Side-chain changes in a minibinder against a Phytophthora protein

The starting design was a helical minibinder of 92 residues, modelled against a reverse transcriptase zinc-binding domain-containing protein from Phytophthora. Its third and fourth helices formed most of the interface, helped by the second helix and the loop after it.

Target sequence: MQERGCPQLRIHSTLALYISLRRCLIPVVHDVMLRLLFGDLIVGSRLYFLKALNPTVQQCVRESCVAIETLEHCFFSCPGLNDMWQSLWARWSKAFHAVLSWRLLLFPQPRDIKADWKQQHKTILLLCRVHTAIVFHATWRLRNNIHFEEAATQQPSTQGLMSSFRRHCQYMFQHSEELKLDGDAINSVLQRLGFDTPKPISLPQQGCRIWIPRP

Starting binder: SVEIMRRFIDELEELFGSGEAGELLKRYFEKMIKIRKGEIEEEDFEEKQEILDELLRLIPLKLIYKILNHYDEAVMGKYDEAIEELKRVVRS

Predicted complex (target, then binder):
Amino acid sequence: MQERGCPQLRIHSTLALYISLRRCLIPVVHDVMLRLLFGDLIVGSRLYFLKALNPTVQQCVRESCVAIETLEHCFFSCPGLNDMWQSLWARWSKAFHAVLSWRLLLFPQPRDIKADWKQQHKTILLLCRVHTAIVFHATWRLRNNIHFEEAATQQPSTQGLMSSFRRHCQYMFQHSEELKLDGDAINSVLQRLGFDTPKPISLPQQGCRIWIPRP
Amino acid sequence: SVEIMRRFIDELEELFGSGEAGELLKRYFEKMIKIRKGEIEEEDFEEKQEILDELLRLIPLKLIYKILNHYDEAVMGKYDEAIEELKRVVRS
Repeated sequence: MQERGCPQLRIHSTLALYISLRRCLIPVVHDVMLRLLFGDLIVGSRLYFLKALNPTVQQCVRESCVAIETLEHCFFSCPGLNDMWQSLWARWSKAFHAVLSWRLLLFPQPRDIKADWKQQHKTILLLCRVHTAIVFHATWRLRNNIHFEEAATQQPSTQGLMSSFRRHCQYMFQHSEELKLDGDAINSVLQRLGFDTPKPISLPQQGCRIWIPRP
Repeated sequence: SVEIMRRFIDELEELFGSGEAGELLKRYFEKMIKIRKGEIEEEDFEEKQEILDELLRLIPLKLIYKILNHYDEAVMGKYDEAIEELKRVVRS
């Protein structure tokens, strides 16, 4: 009854896109994103029936926050996440003319992308969806650790998020033929946005080995 | 990882037995396995929602969050640690 998921009209097309990404995401990252879209995540707003036992059960878990924990609050609009989203979106704002919003994170569309990036819109949308899923998973894990009073921080590490994104991009590039992805476009978009670019697997000249880390 | 998920279900069955909560948890994670295999149906997500609503009435919220968090840890490769912590939480 409270917020359980995304607006119904967009849920089916977005689900189809994330189902198609099953092989592009670490399984737990994929699972959390699907649970978010279906409303399986137990955020505070869902817990209205427990208010008699715990009057603050619906509140955000973050320090000094008293807002009701909706999905949007938990993952995006909480002031405790403002610095994180500003830092993360700095690169994406080069390709997107639309202002960062909850809708943009959940339902990025070709119309959101600047004209001079439109030829690469499929790859930009793919990578943005992967990046968002990674951030949402890390945010959810930290939110739960805060709930259990086991967290040292109030937002995910930007370095950890970038590392996870780099590893996902490496995997997608390395397996682009099997995944039916445009590996050259992946490399190009990452370079234009200022992300680390994946390295091809190659045997170096005569006797050198290149070790490719696995996720 | 389907293998890891099935082992997680087996541990939950040992911890919760044949009670209503144990049966609901088994069904919940069996649907997670189905989805992981690419066998995704919209009804599965609706059923998962109903299972969670029932679990929230049967067992404490903290325990539900711990079970889901330790599932995530097991899938990420920390199986032994996740199971040991789960056993501690359930037995307390």

Binder helix 3 ran from target Leu34 and Phe38, past Asp40 and Arg46, to Leu47 and Phe49. Helix 4 extended from target Leu47 across His147 and Phe148 to Val28. All structures and binding effects described here were computed, so they are plausible estimates and not measurements. Each variant was compared with its parent, the best design up to that point.

The first mutation, L56T, changed a helix 3 leucine that rested against target Ile42, Leu47 and Phe49. The calculation disfavored it. Threonine reached only Phe49, which suggested that it was too short and polar for this hydrophobic patch.

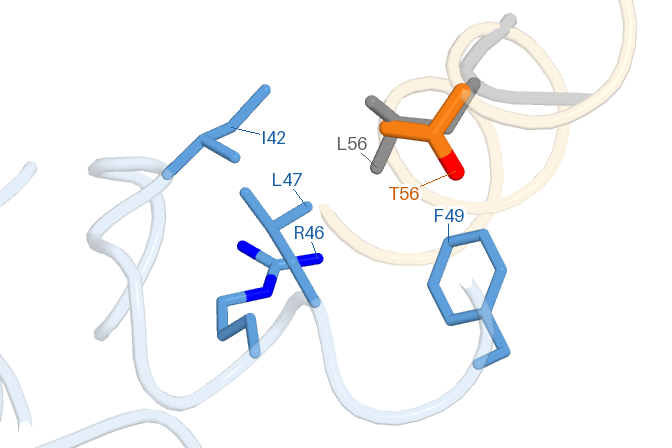
L56T beside target Ile42, Leu47 and Phe49, with the old side chain in gray, the new one in orange and target residues in blue. In every panel, a dashed line is a polar contact in that particular model; only those that persist from model to model count as bonds in the text.

F45S replaced the helix 3 phenylalanine that lay against target Leu34 and Phe38. The predicted effect was strongly negative. The binder could no longer be placed reliably, perhaps because a small hydroxyl group could not replace an aromatic anchor.

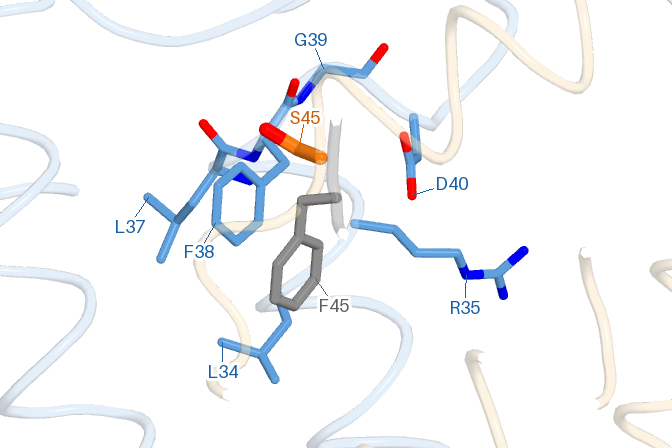
F45S laid onto the parent's pose, near target Leu34 and Phe38.

In helix 4, L61M altered a leucine that touched target Leu47. By the model, this variant was less likely to bind. Methionine kept that contact, so the local packing offered no clear explanation, although hydrogen bonds to target His12 and Gly39 disappeared elsewhere.

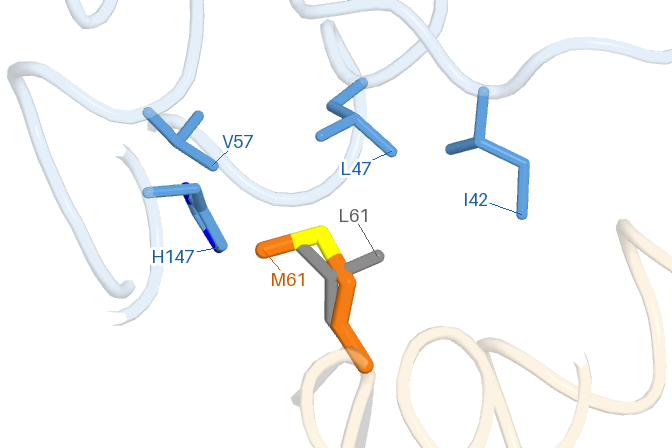
L61M with target Ile42, Leu47 and Val57.

R36Y and I40M were made together, at a helix 2 arginine touching target Pro27 and a loop isoleucine touching target Ile19. The pair was disfavored by the calculation. Both contacts gave way to others: the backbone of binder Tyr36 hydrogen-bonded to target Arg22, and binder Met40 met target Phe38. Neither mutation could be blamed individually.

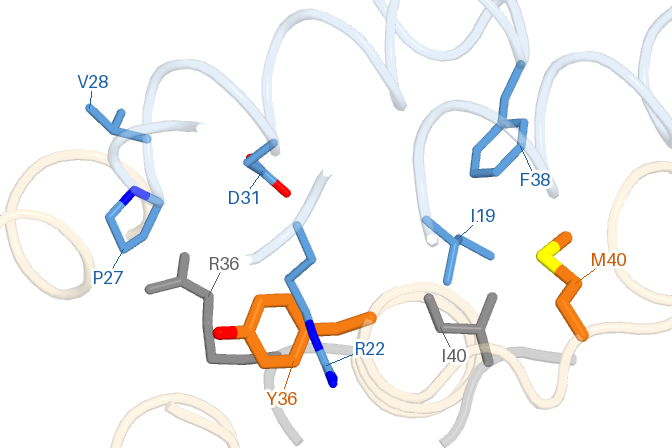
R36Y and I40M with target Ile19, Arg22, Pro27 and Phe38.

Another variant combined L61E and K66R in helix 4. The leucine touched target Leu47, while the lysine lay on target Phe148 and paired with Glu150. The predicted effect was negative. Arginine preserved the lysine's contacts, and glutamate sat against target Leu47 and Leu50. A charge among leucines was a plausible cost, though it was not tested alone.

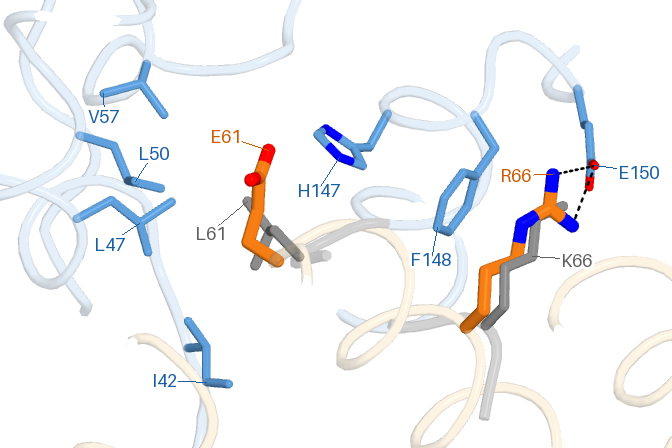
L61E and K66R with target Leu47, Leu50, Phe148 and Glu150.

D53W replaced a helix 3 aspartate that formed a salt bridge with target Arg46. The model rated binding less likely. Tryptophan leaned on target Arg46 and Phe49, but this packing apparently did not repay the loss of the charge pair.

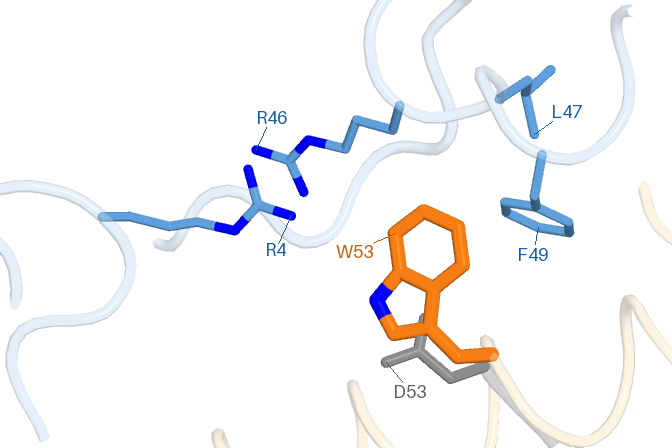
D53W beside target Arg46 and Phe49.

Y65W changed a helix 4 tyrosine nestled among target Ile42, Arg143, His147 and Phe148, with hydrogen bonds to Arg143 and the Ile42 backbone. The calculation favored this variant, and it became the parent. Tryptophan lost the hydrogen bond to Arg143 but kept the one to the backbone and also reached target Leu47. Its larger ring probably filled the site better while still supplying a donor.

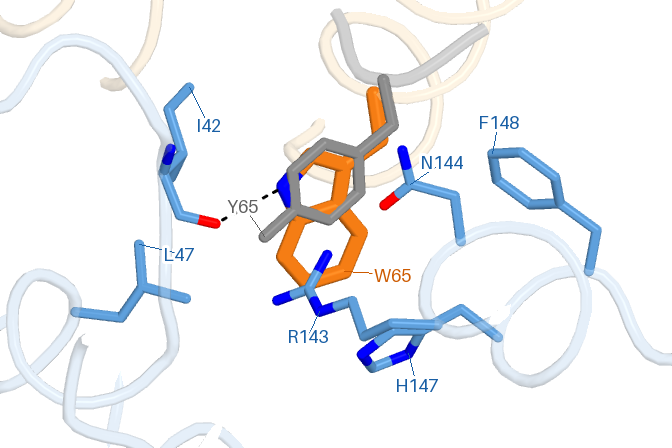
Y65W among target Ile42, Leu47, Arg143, His147 and Phe148.

G38W altered a loop glycine that only grazed target Arg22. Its predicted effect was negative. Tryptophan spread over target Leu15, Ile19, Arg22, His30 and Leu34, but binder Ile40 lost its contact with Ile19, and binder Phe45 its contact with Leu34. The ring seemed to compete with its neighbors for the same surface.

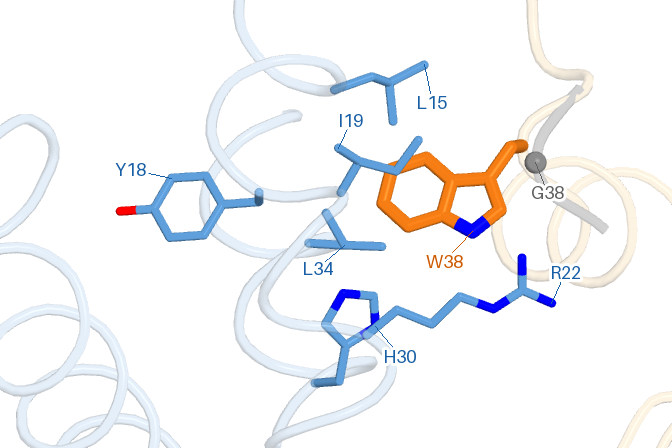
G38W, with the parent laid onto the new pose, near target Leu15, Ile19, Arg22, His30 and Leu34.

D53P and L56Y came together in helix 3. In this parent, the aspartate paired with target Arg4 and Arg46, and the leucine touched target Leu47 and Phe49. The variant was far less likely to bind, by the model, which found no dependable arrangement for the complex. Proline may have removed the salt bridges and distorted the helix, or tyrosine may have crowded the patch.

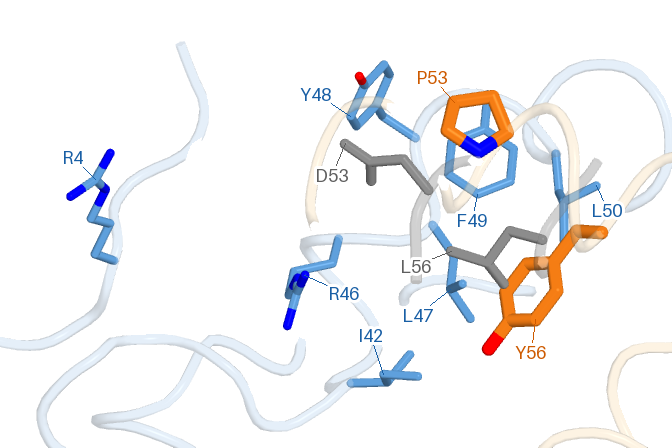
D53P and L56Y with target Arg4, Arg46, Leu47 and Phe49.

D72E lengthened a helix 4 aspartate that paired with target Arg35 and lay near target Asp31. The predicted effect was strongly positive, and the mutation was carried forward. Glutamate touched target Val28, hydrogen-bonded to His137 and formed a salt bridge with Arg141. The extra methylene presumably brought the carboxylate within reach of these partners while easing repulsion from Asp31.

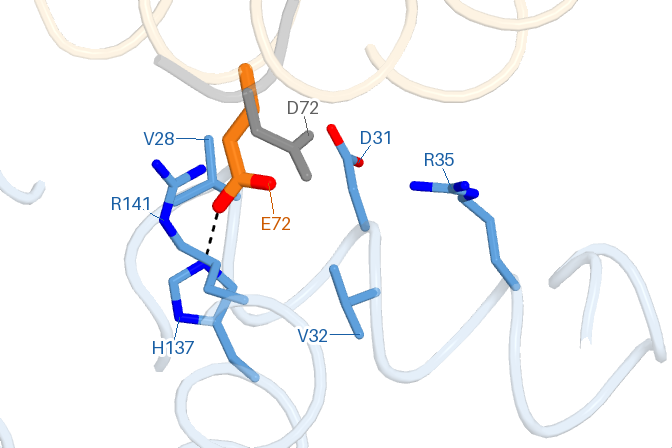
D72E among target Val28, Asp31, Arg35, His137 and Arg141.

Q49R replaced a helix 3 glutamine that touched target Arg4 and hydrogen-bonded to Asp40, Arg46 and the Gly39 backbone. By the model, binding became more likely, so this mutation was kept too. Arginine lay along target Arg46, retaining only the hydrogen bond from its own backbone, while binder Lys66 paired with target Glu150. The local contacts did not readily explain the gain, though a positive charge near Asp40 may have helped.

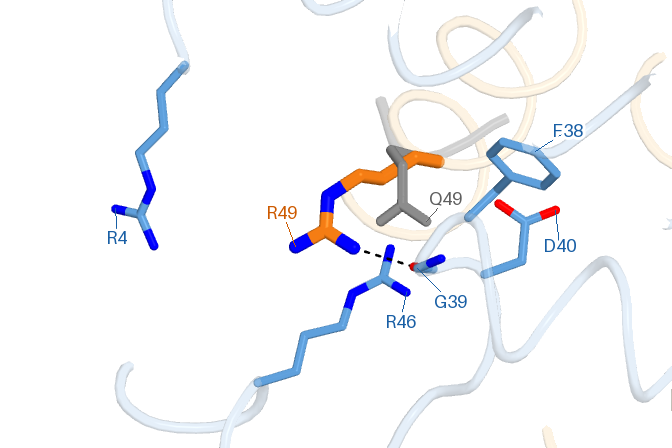
Q49R with target Arg4, Gly39, Asp40 and Arg46.

E72S changed the glutamate that now engaged target Val28, Arg35, His137 and Arg141. The calculation strongly disfavored it. Serine made only glancing contact with target Val28, Asp31 and Arg35. Taken with the aspartate result, this suggested that the position needed reach and probably a negative charge as well.

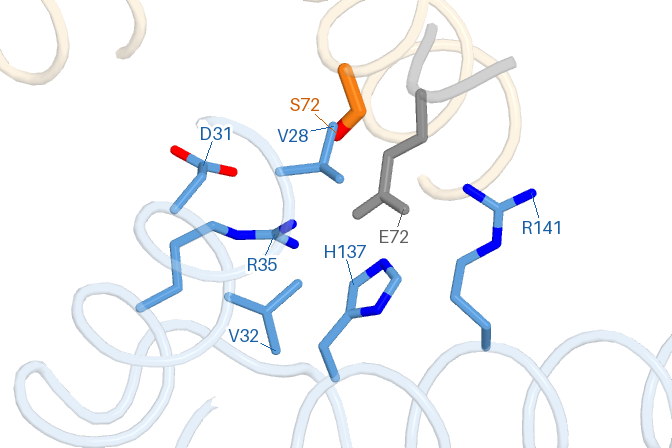
E72S with target Val28, Arg35, His137 and Arg141.

Next to it in helix 4, Y71K replaced a tyrosine that scarcely met target Asp31. The predicted effect was large and negative. Lysine formed a salt bridge with Asp31 but also approached the positively charged target Arg35, and backbone hydrogen bonds from the binder to target Arg22 were lost. Repulsion may have contributed, or the ring may have supported the binder's own shape.

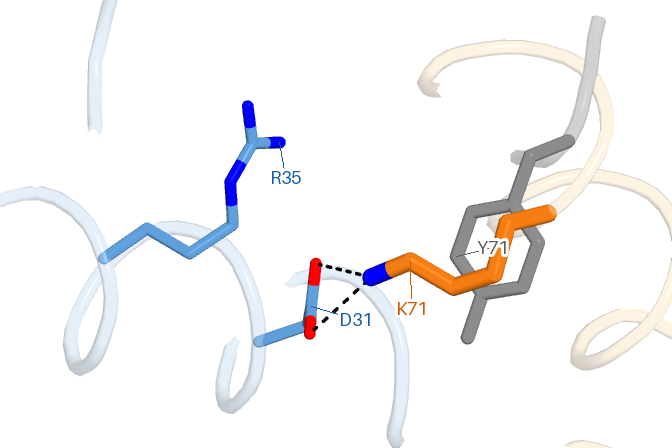
Y71K beside target Asp31 and Arg35.

R49E reversed the charge of the binder arginine lying along target Arg46. The model judged this variant much less likely to bind. Although glutamate gained a salt bridge with Arg46, the binder shifted and lost contacts with target Arg22 and Pro27. The order of arginine, then glutamine, then glutamate was consistent with an influence from the nearby target Asp40.

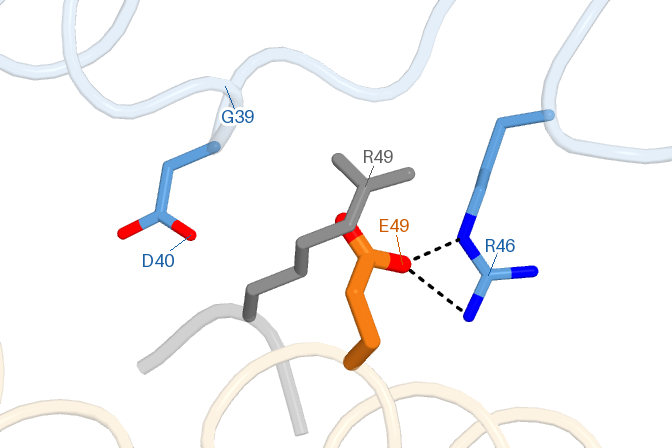
R49E with target Gly39, Asp40 and Arg46.

K48M and L52E were combined in helix 3, where the lysine formed a salt bridge with target Asp40 and the leucine touched target Asp40 and Ile42. The pair was favored by the calculation and retained. Methionine hardly reached the target, whereas glutamate lay against Ile42 and paired with target Arg46, despite the like charge of Asp40 close by. Binder Arg36 also gained a hydrogen bond to target His30. These additions may have outweighed the lost salt bridge, but the two mutations' contributions could not be separated.

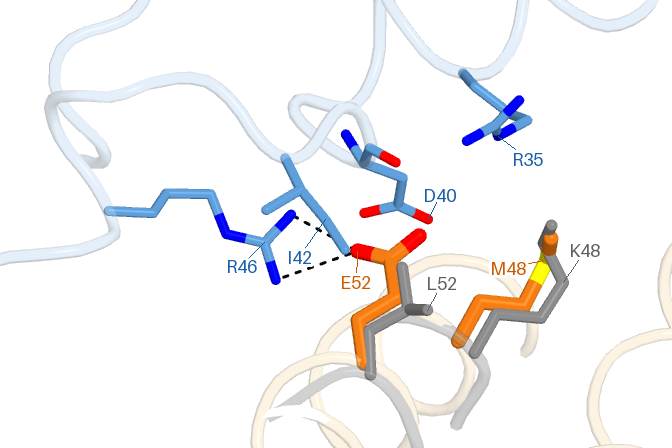
K48M and L52E with target Arg35, Asp40, Ile42 and Arg46.

The best design overall carried K48M, Q49R, L52E, Y65W and D72E. The calculation strongly favored it over the start and placed its interface with confidence.

Final binder: SVEIMRRFIDELEELFGSGEAGELLKRYFEKMIKIRKGEIEEEDFEEMREIEDELLRLIPLKLIWKILNHYEEAVMGKYDEAIEELKRVVRS

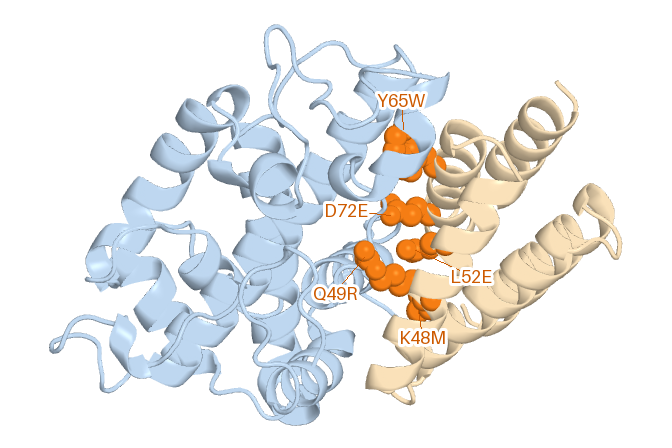
The final complex, with the target in pale blue, the binder in pale orange and side chains that differ from the start as orange spheres.

Against this target, the predictions favored hydrophobic anchors with well-placed charges between them. In binder helix 3, that meant the ring of Phe45 on target Leu34 and Phe38, and Leu56 on target Ile42, Leu47 and Phe49. Binder Arg49 and Asp53 suited the surface around target Arg46, as did Glu52 when introduced with Met48. In helix 4, the model preferred Leu61 against target Leu47, the large aromatic donor Trp65 beside target His147 and Phe148, and the long acidic Glu72 reaching target His137 and Arg141.

The predictions argued against small polar residues at binder positions 45, 56 and 72, an acid at 49, lysine in place of Tyr71, and tryptophan at 38 or 53. An added salt bridge or a broader contact was not enough in itself, and its predicted value seemed to depend on the neighboring charges and on the contacts it displaced.